Student: What is the target, and where does the binder sit?

Tutor: It is a cupin type-2 domain-containing protein from Hydrogenibacillus schlegelii. The binder, a nanobody, covers an arginine-rich site made of strands and neighbouring loops. All structures and binding changes here are computed predictions, not measurements.

Student: Here is the target sequence: MPQKMLLSEAFSIPADRPFRRIWRRDDPRTDVLIGLKPAQRIPEHSHPGSEVMLLMLQGKLQVTLSGEIIELSVGELLRASGDDQLALDNVGEIDAYVLVILQEHH

And here is the starting nanobody: QVQLQESGGGLVQAGGSLRLSCAASGSVSDIFETGWYRQAPGKEREFVAAILTWGLKEYADSVKGRFTISRDNAKNTVYLQMNSLKPEDTAVYYCAVQLFTPDGVLYWGQGTQVTVSS

Backbone model:
Amino acid sequence: MPQKMLLSEAFSIPADRPFRRIWRRDDPRTDVLIGLKPAQRIPEHSHPGSEVMLLMLQGKLQVTLSGEIIELSVGELLRASGDDQLALDNVGEIDAYVLVILQEHH
Amino acid sequence: QVQLQESGGGLVQAGGSLRLSCAASGSVSDIFETGWYRQAPGKEREFVAAILTWGLKEYADSVKGRFTISRDNAKNTVYLQMNSLKPEDTAVYYCAVQLFTPDGVLYWGQGTQVTVSS
């Protein structure tokens, strides 16, 4: 059965932490909806043995990839190795929505 | 189906320490994140700390530097080490998990009482 979700209804970002919601889990693929209020961040972490893709759905993020700073705005895609250290910062003035796709290598 | 059992609560004086445990059983491979929440009398339940399956840890501002979350994968148990406890930390502490399912539903333990006396 097809599944549809309205983004304005999918995200309920808490005041005190980033929002995360699984959209799809079919090993080796995991799709996570991530929401960040202004000034929220996800600190540096990695997903070893994976490829990571970010699709910006609303707002903008400052993405740090092993020390390189990349701005990601709505409509942009970023593809990276999961072996890199990844951090996300909402440096904008509105809530940021991003779809993260993790593809594990087996 | 995942089942959660909290333990380690009790009465402690201000400045003291407690270690809470959340033992998980059942479909433990389906756990995306495990978190601790607390609810004081007359207040809404609030986030305390969480650990994701990939190891990322998050803390509420009110507990940063005092509380530490950790996981023992061999025992399927998540711990909350609570140091420098204050009377304001008095609450029922709940363990909760989010599974790798698209519904976003949290599964809750029954809670353990923590009481910090001055």
């Amino acid at each position: 059965m097809p599944q549809k979700m309205l983004l304005s209804e999918a995200f309920s970002i808490p005041a005190d932490r980033p929002f995360r919601r699984i959209w799809r889990r079919d090993d080796p693929r995991t799709d996570v909806l991530i929401g960040l209020k202004p000034a929220q961040r996800i600190p540096e972490h990695s997903h070893p043995g994976s490829e990571v893709m970010l699709l910006m759905l609303q707002g903008k993020l400052q993405v740090t990839l092993s020390g390189e700073i990349i701005e990601l705005s709505v409509g942009e895609l970023l593809r990276a190795s999961g072996d890199d250290q990844l951090a996300l910062d909402n440096v904008g003035e509105i809530d940021a929505y991003v779809l993260v796709i993790l593809q594990e290598h087996h | 189906q995942v089942q959660l059992q909290e333990s380690g609560g009790g009465l402690v004086q201000a400045g003291g320490s407690l270690r809470l445990s959340c033992a998980a059983s059942g479909s433990v491979s389906d756990i995306f994140e495990t978190g601790w929440y607390r609810q004081a009398p007359g207040k809404e339940r609030e986030f305390v700390a969480a650990i994701l399956t990939w190891g990322l840890k998050e803390y509420a501002d009110s507990v940063k530097g005092r509380f530490t979350i950790s996981r023992d994968n061999a025992k399927n148990t998540v711990y909350l080490q609570m140091n420098s406890l204050k009377p304001e930390d008095t609450a029922v502490y709940y363990c909760a998990v989010q599974l790798f399912t698209p519904d976003g539903v949290l599964y809750w333990g029954q809670g353990t009482q923590v009481t910090v006396s001055s």

What holds them together?

Tutor: We number each chain sequentially, without an antibody scheme. The binder's Glu33 forms a salt bridge with target Arg17, and its Glu58 with Arg17 and Arg20. From the framework, Tyr37 hydrogen-bonds to target Arg17, while Phe47 rests against target Asp16 and Arg17.

The binder's Phe32, Leu52, Leu56 and Phe100 add nonpolar contacts, and its Trp54 lies against target Thr30, His47 and Leu102. This design is our first incumbent, meaning the best so far, on which each variant is built.

Student: Is the Glu58Lys variant worse at binding than the incumbent?

Tutor: Yes, it is predicted to be far worse. The CDR2 glutamate pairs with target Arg17 and Arg20, whereas the lysine variant has no reliable pose. A positive charge beside those arginines probably repels them.

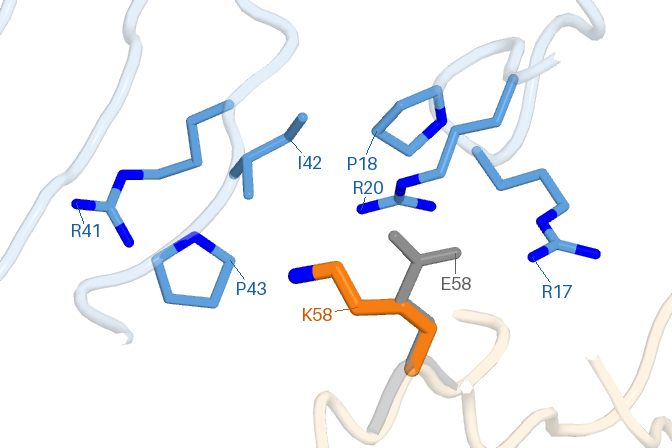
Glu58Lys overlaid on the incumbent's pose near target Arg17 and Arg20, with the old side chain gray, the new one orange and target residues blue. These views use one predicted model apiece and draw its polar contacts as dashes; the text goes by what most predictions agree on, which may be fewer bonds.

Student: Would swapping the incumbent for Glu33Lys + Gly104His improve our hit?

Tutor: No, the prediction is a large setback. Glu33 in CDR1 pairs with target Arg17, and Gly104 in CDR3 grazes target Arg21. The variant cannot be placed confidently. Charge reversal is a plausible cause, but this pair alone cannot separate the mutations.

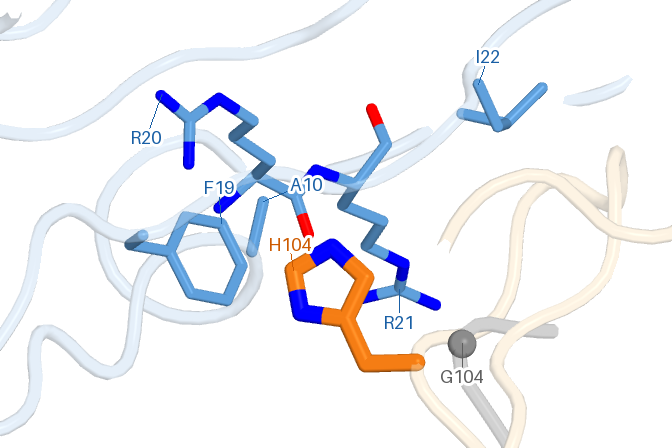
Gly104His overlaid on the incumbent's pose near target Phe19, Arg20 and Arg21.

Student: Will the target be bound less tightly after Leu52Tyr?

Tutor: Yes, far less tightly in the model. Leu52 in CDR2 rests against target Arg20, and with tyrosine no convincing complex emerges. The larger ring may not fit there.

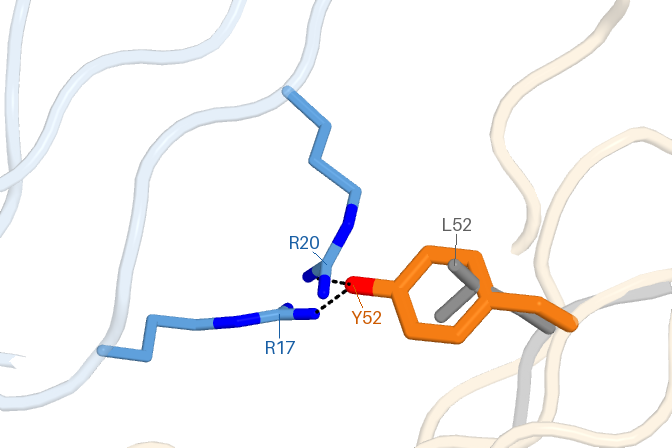
Leu52Tyr beside target Arg17 and Arg20.

Student: Is Glu33Trp + Leu99Ile + Phe100Gln a worse binder than the incumbent?

Tutor: Yes, its computed binding is much worse, and its pose is uncertain. The mutations remove the acid facing target Arg17 and the CDR3 ring covering target Ile22, Arg25 and Thr30. Either loss could matter. The binder's Leu99 only brushes target Ile22, but no mutation is isolated here.

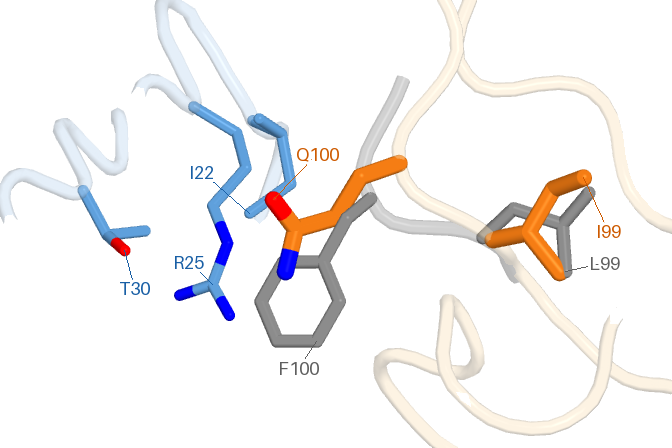
Phe100Gln and Leu99Ile overlaid on the incumbent's pose near target Ile22, Arg25 and Thr30.

Student: Would Gly104His alone improve our hit?

Tutor: Yes, it is a predicted improvement and becomes the incumbent. Where glycine hardly reaches target Arg21, histidine lies against Phe19 and Arg21 and hydrogen-bonds to the Arg20 backbone. It seems to fill unused space along that strand. This also points to Glu33Lys as the trouble in the earlier pair.

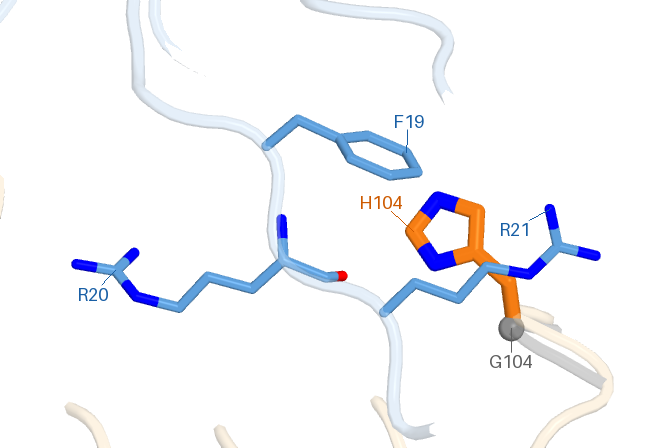
Gly104His beside target Phe19, Arg20 and Arg21.

Student: Will binding be looser after Leu52Tyr + Leu56Tyr + Thr101Asn?

Tutor: Yes, it is expected to be much looser. In the incumbent, Leu52 meets target Arg20, Leu56 meets target Pro43 and His45, and Thr101 skims target Ile22. The variant has no dependable pose. Leu52Tyr, already harmful alone, could explain that, so we learn little about its companions.

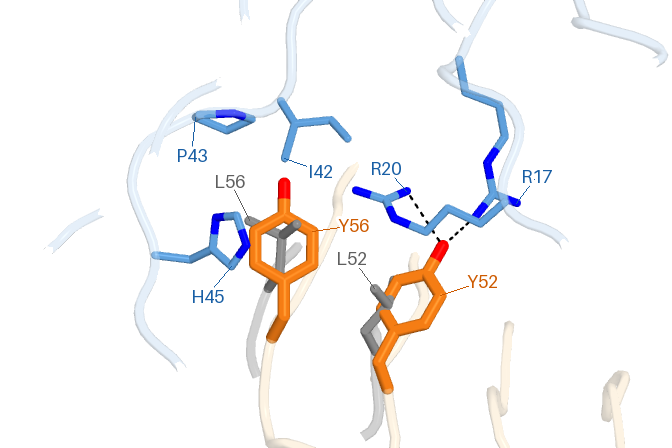
Leu56Tyr and Leu52Tyr near target Arg20, Pro43 and His45.

Student: Is Leu56Tyr + His104Glu worse at binding than the incumbent?

Tutor: Yes, far worse by prediction. Tyr56 in CDR2 keeps leucine's partners, adds target Ile42 and hydrogen-bonds to target Arg20. Glu104 forms a salt bridge with target Arg21. However, histidine's contact with target Phe19 disappears, as do the hydrogen bonds from the binder's His104 and Gln98 to the target's Arg20 backbone. Those losses may outweigh the gains, though either mutation could be responsible.

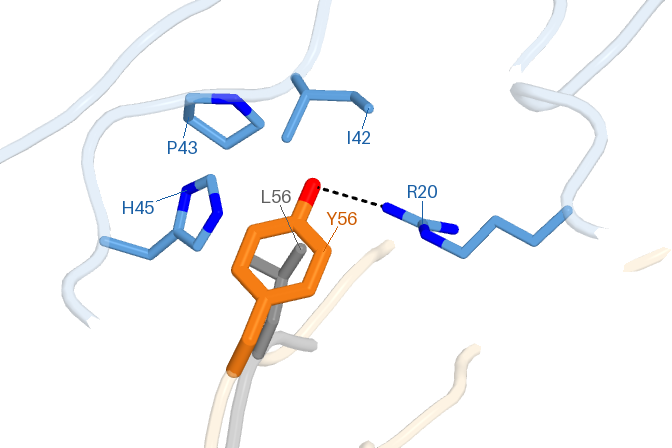
Leu56Tyr among target Arg20, Ile42, Pro43 and His45.

Student: Would moving to Phe32His + Leu52Phe be an improvement?

Tutor: No, it is modelled as a major setback, with no settled pose. Phe32 in CDR1 lies across target Arg20 and Ile22, and histidine is smaller and more polar. Phenylalanine at binder position 52 may crowd target Arg20, as suspected for tyrosine. Their separate effects are unknown.

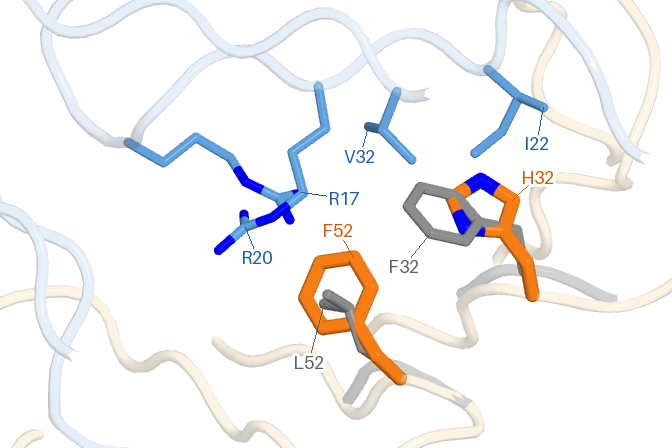
Phe32His and Leu52Phe near target Arg17, Arg20 and Ile22.

Student: Will the target be held less tightly after Leu56Gly + Gln98Leu + His104Gly?

Tutor: Yes, predicted binding falls sharply, and the binder's placement is unclear. Position 56 loses the side chain facing target Pro43 and His45, while CDR3 loses the side chains that hydrogen-bond to the target's Arg20 backbone. Several supports apparently go at once.

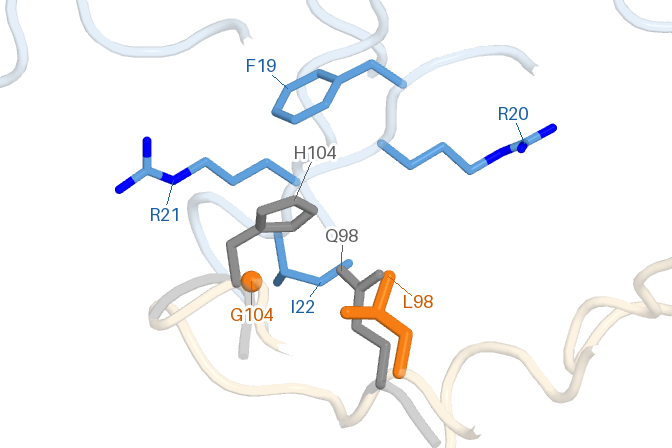
His104Gly and Gln98Leu beside target Phe19, Arg20, Arg21 and Ile22.

Student: Does Leu56Asp + Leu99Ala + Thr101Met bind worse than the incumbent?

Tutor: Yes, much worse in the calculation, which finds no trustworthy pose. The binder's Leu99 and Thr101 only graze target Ile22. I therefore suspect the charge replacing leucine against target Pro43 and His45, but that is unproven.

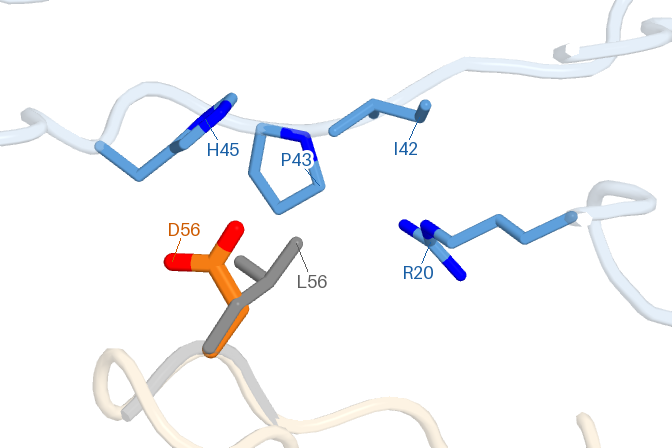
Leu56Asp overlaid on the incumbent's pose near target Ile42, Pro43 and His45.

Student: Would swapping in Pro102Tyr improve our hit?

Tutor: No, it is predicted to be a lateral change, so proline stays. In this incumbent, Pro102 in CDR3 lightly touches target Arg21, Ile22 and Trp23. Tyrosine settles against target Ile22, Trp23 and Arg24 and hydrogen-bonds to the Arg25 backbone. The contacts do not explain why no gain follows.

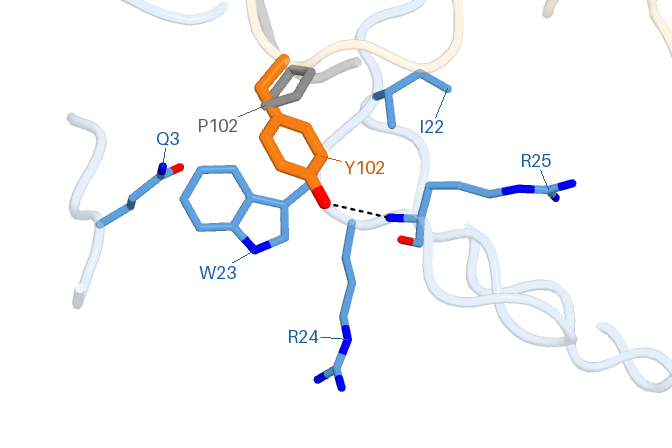
Pro102Tyr beside target Ile22, Trp23, Arg24 and Arg25.

Student: Will binding weaken after Phe32Leu + Leu52Asn + Phe100Tyr?

Tutor: Yes, greatly, according to the model, and no pose is convincing. Both original phenylalanines lean on target Ile22, while the binder's Phe32 and Leu52 share target Arg20. Reshaping this cluster may spoil its fit, but no single mutation can be blamed.

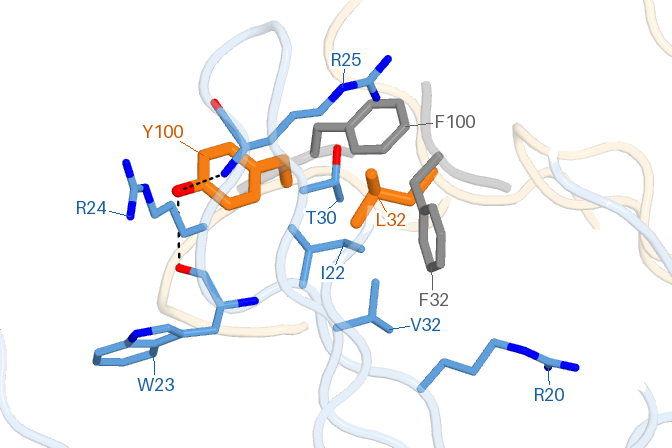
Phe100Tyr and Phe32Leu near target Arg20, Ile22, Arg25 and Thr30.

Student: Is Leu52Asp + Lys57Leu + Thr101Val worse at binding than the incumbent?

Tutor: No, it is predicted to be better, and all three mutations carry forward. Asp52 stays against target Arg20 and adds a salt bridge to it. That arginine also gains the binder's Glu33 as a partner while losing Glu58, and the binder's Leu56 now reaches target Ile42.

Leu57 grazes target Pro43, where lysine has no steady contact, and Val101 skims target Ile22 as threonine does. A compact acid beside arginine is an appealing explanation, but the gain belongs to the combination.

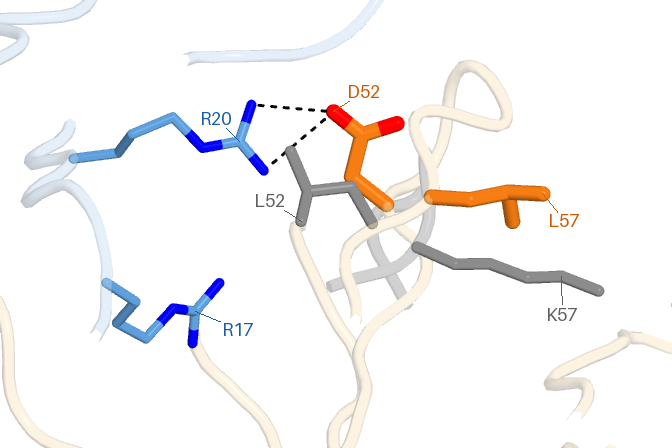
Leu52Asp and Lys57Leu with target Arg17 and Arg20.

Student: Would replacing the incumbent with Glu58Gln + Val101Thr improve our hit?

Tutor: Yes, it is a computed improvement and becomes the incumbent. Gln58 trades the salt bridge with target Arg17 for a hydrogen bond, and the restored Thr101 still only brushes target Ile22. Target Arg21 gains a backbone hydrogen bond with the binder's Pro102 and contact with its His104.

With the binder's Glu33 and Asp52 already serving the arginines, another acid may be unnecessary, although the two mutations are not tested separately.

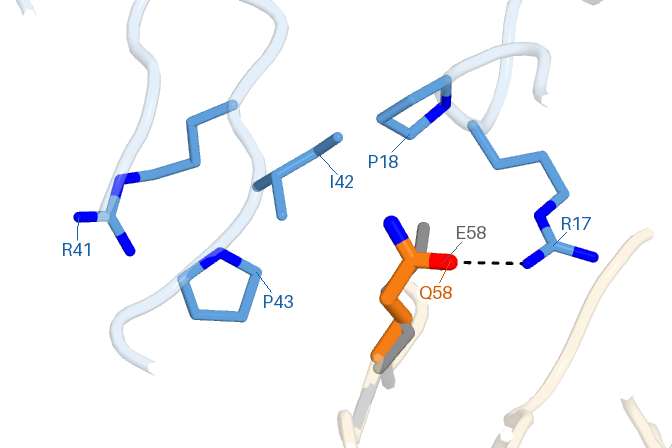
Glu58Gln near target Arg17, Pro18 and Arg41.

Student: Will the target be bound less tightly after Leu99Thr?

Tutor: No, about equally tightly by prediction, so leucine remains. Both side chains scarcely reach target Ile22, which suggests that this position contributes little directly.

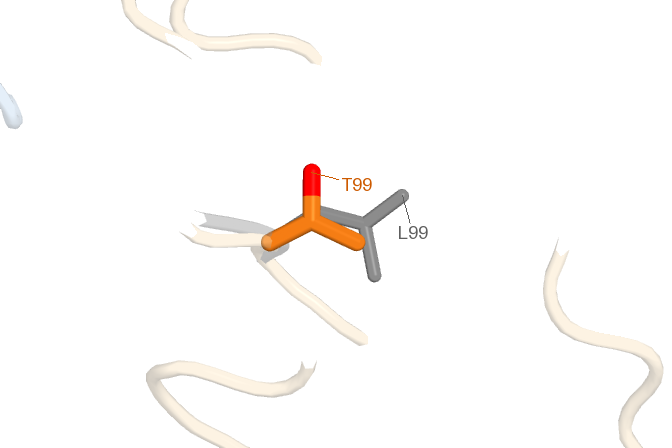
Leu99Thr, with no target residue close enough to be drawn.

Student: Is Leu57Pro + Pro102Trp worse at binding than the incumbent?

Tutor: Yes, it is expected to be far worse. Pro57 still grazes target Pro43, while Trp102 keeps the backbone hydrogen bond with target Arg21 and reaches target Gln3 and Met5. These contacts do not account for the drop. Proline might strain CDR2, or tryptophan might unsettle CDR3.

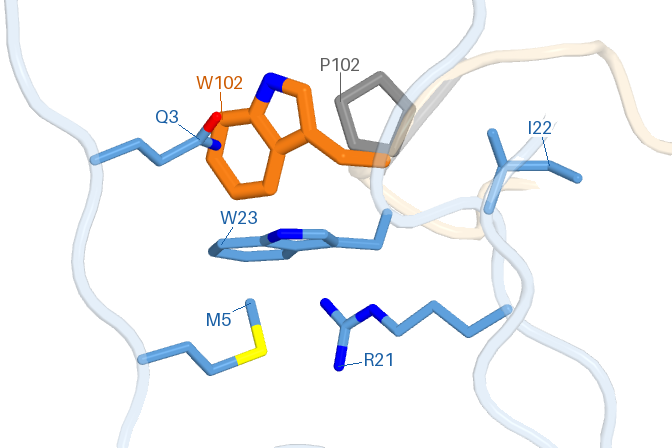
Pro102Trp near target Gln3, Met5 and Arg21.

Student: Which design is best overall?

Tutor: The one carrying Leu52Asp + Lys57Leu + Glu58Gln + Gly104His. It is predicted to bind far better than the start, with a confidently modelled interface.

Its sequence is: QVQLQESGGGLVQAGGSLRLSCAASGSVSDIFETGWYRQAPGKEREFVAAIDTWGLLQYADSVKGRFTISRDNAKNTVYLQMNSLKPEDTAVYYCAVQLFTPDHVLYWGQGTQVTVSS

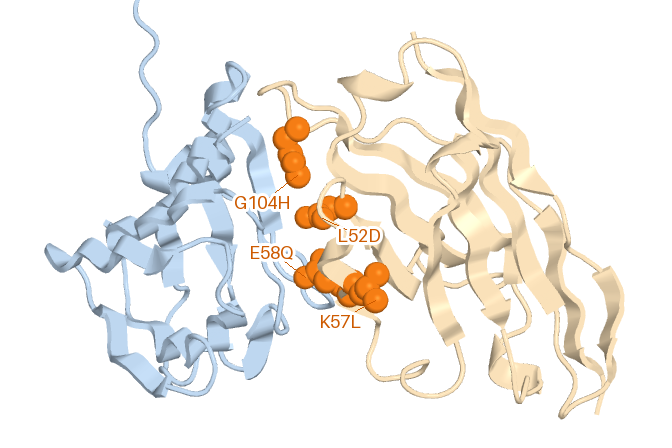
The whole final complex, with the target pale blue, the binder pale orange and the side chains that differ from the start as orange spheres.

Student: What does this target want from a binder?

Tutor: The predictions favor acidic and polar partners for target Arg17 and Arg20: the binder's Glu33 and Asp52 for salt bridges, supported by hydrogen bonds from Tyr37 and a neutral Gln58. They also favor His104 and Gln98 bonding to the target's Arg20 backbone, with histidine the only gain traced to a single mutation.

Around these, the favored binder keeps Phe32 and Phe100 on target Ile22, Phe47 on target Arg17, Trp54 on target Thr30, His47 and Leu102, and Leu56 on target Ile42, Pro43 and His45. Its Tyr37, Phe47 and Trp54 are never varied, so their value is inferred from contacts alone. Threonine at binder position 99 and tyrosine at 102 are tolerated without benefit.

The predictions argue against lysine at binder positions 33 or 58 and an aromatic ring at 52. Less certainly, since the evidence comes from combinations, they also discourage replacing the binder's Phe32, Leu56 or Phe100.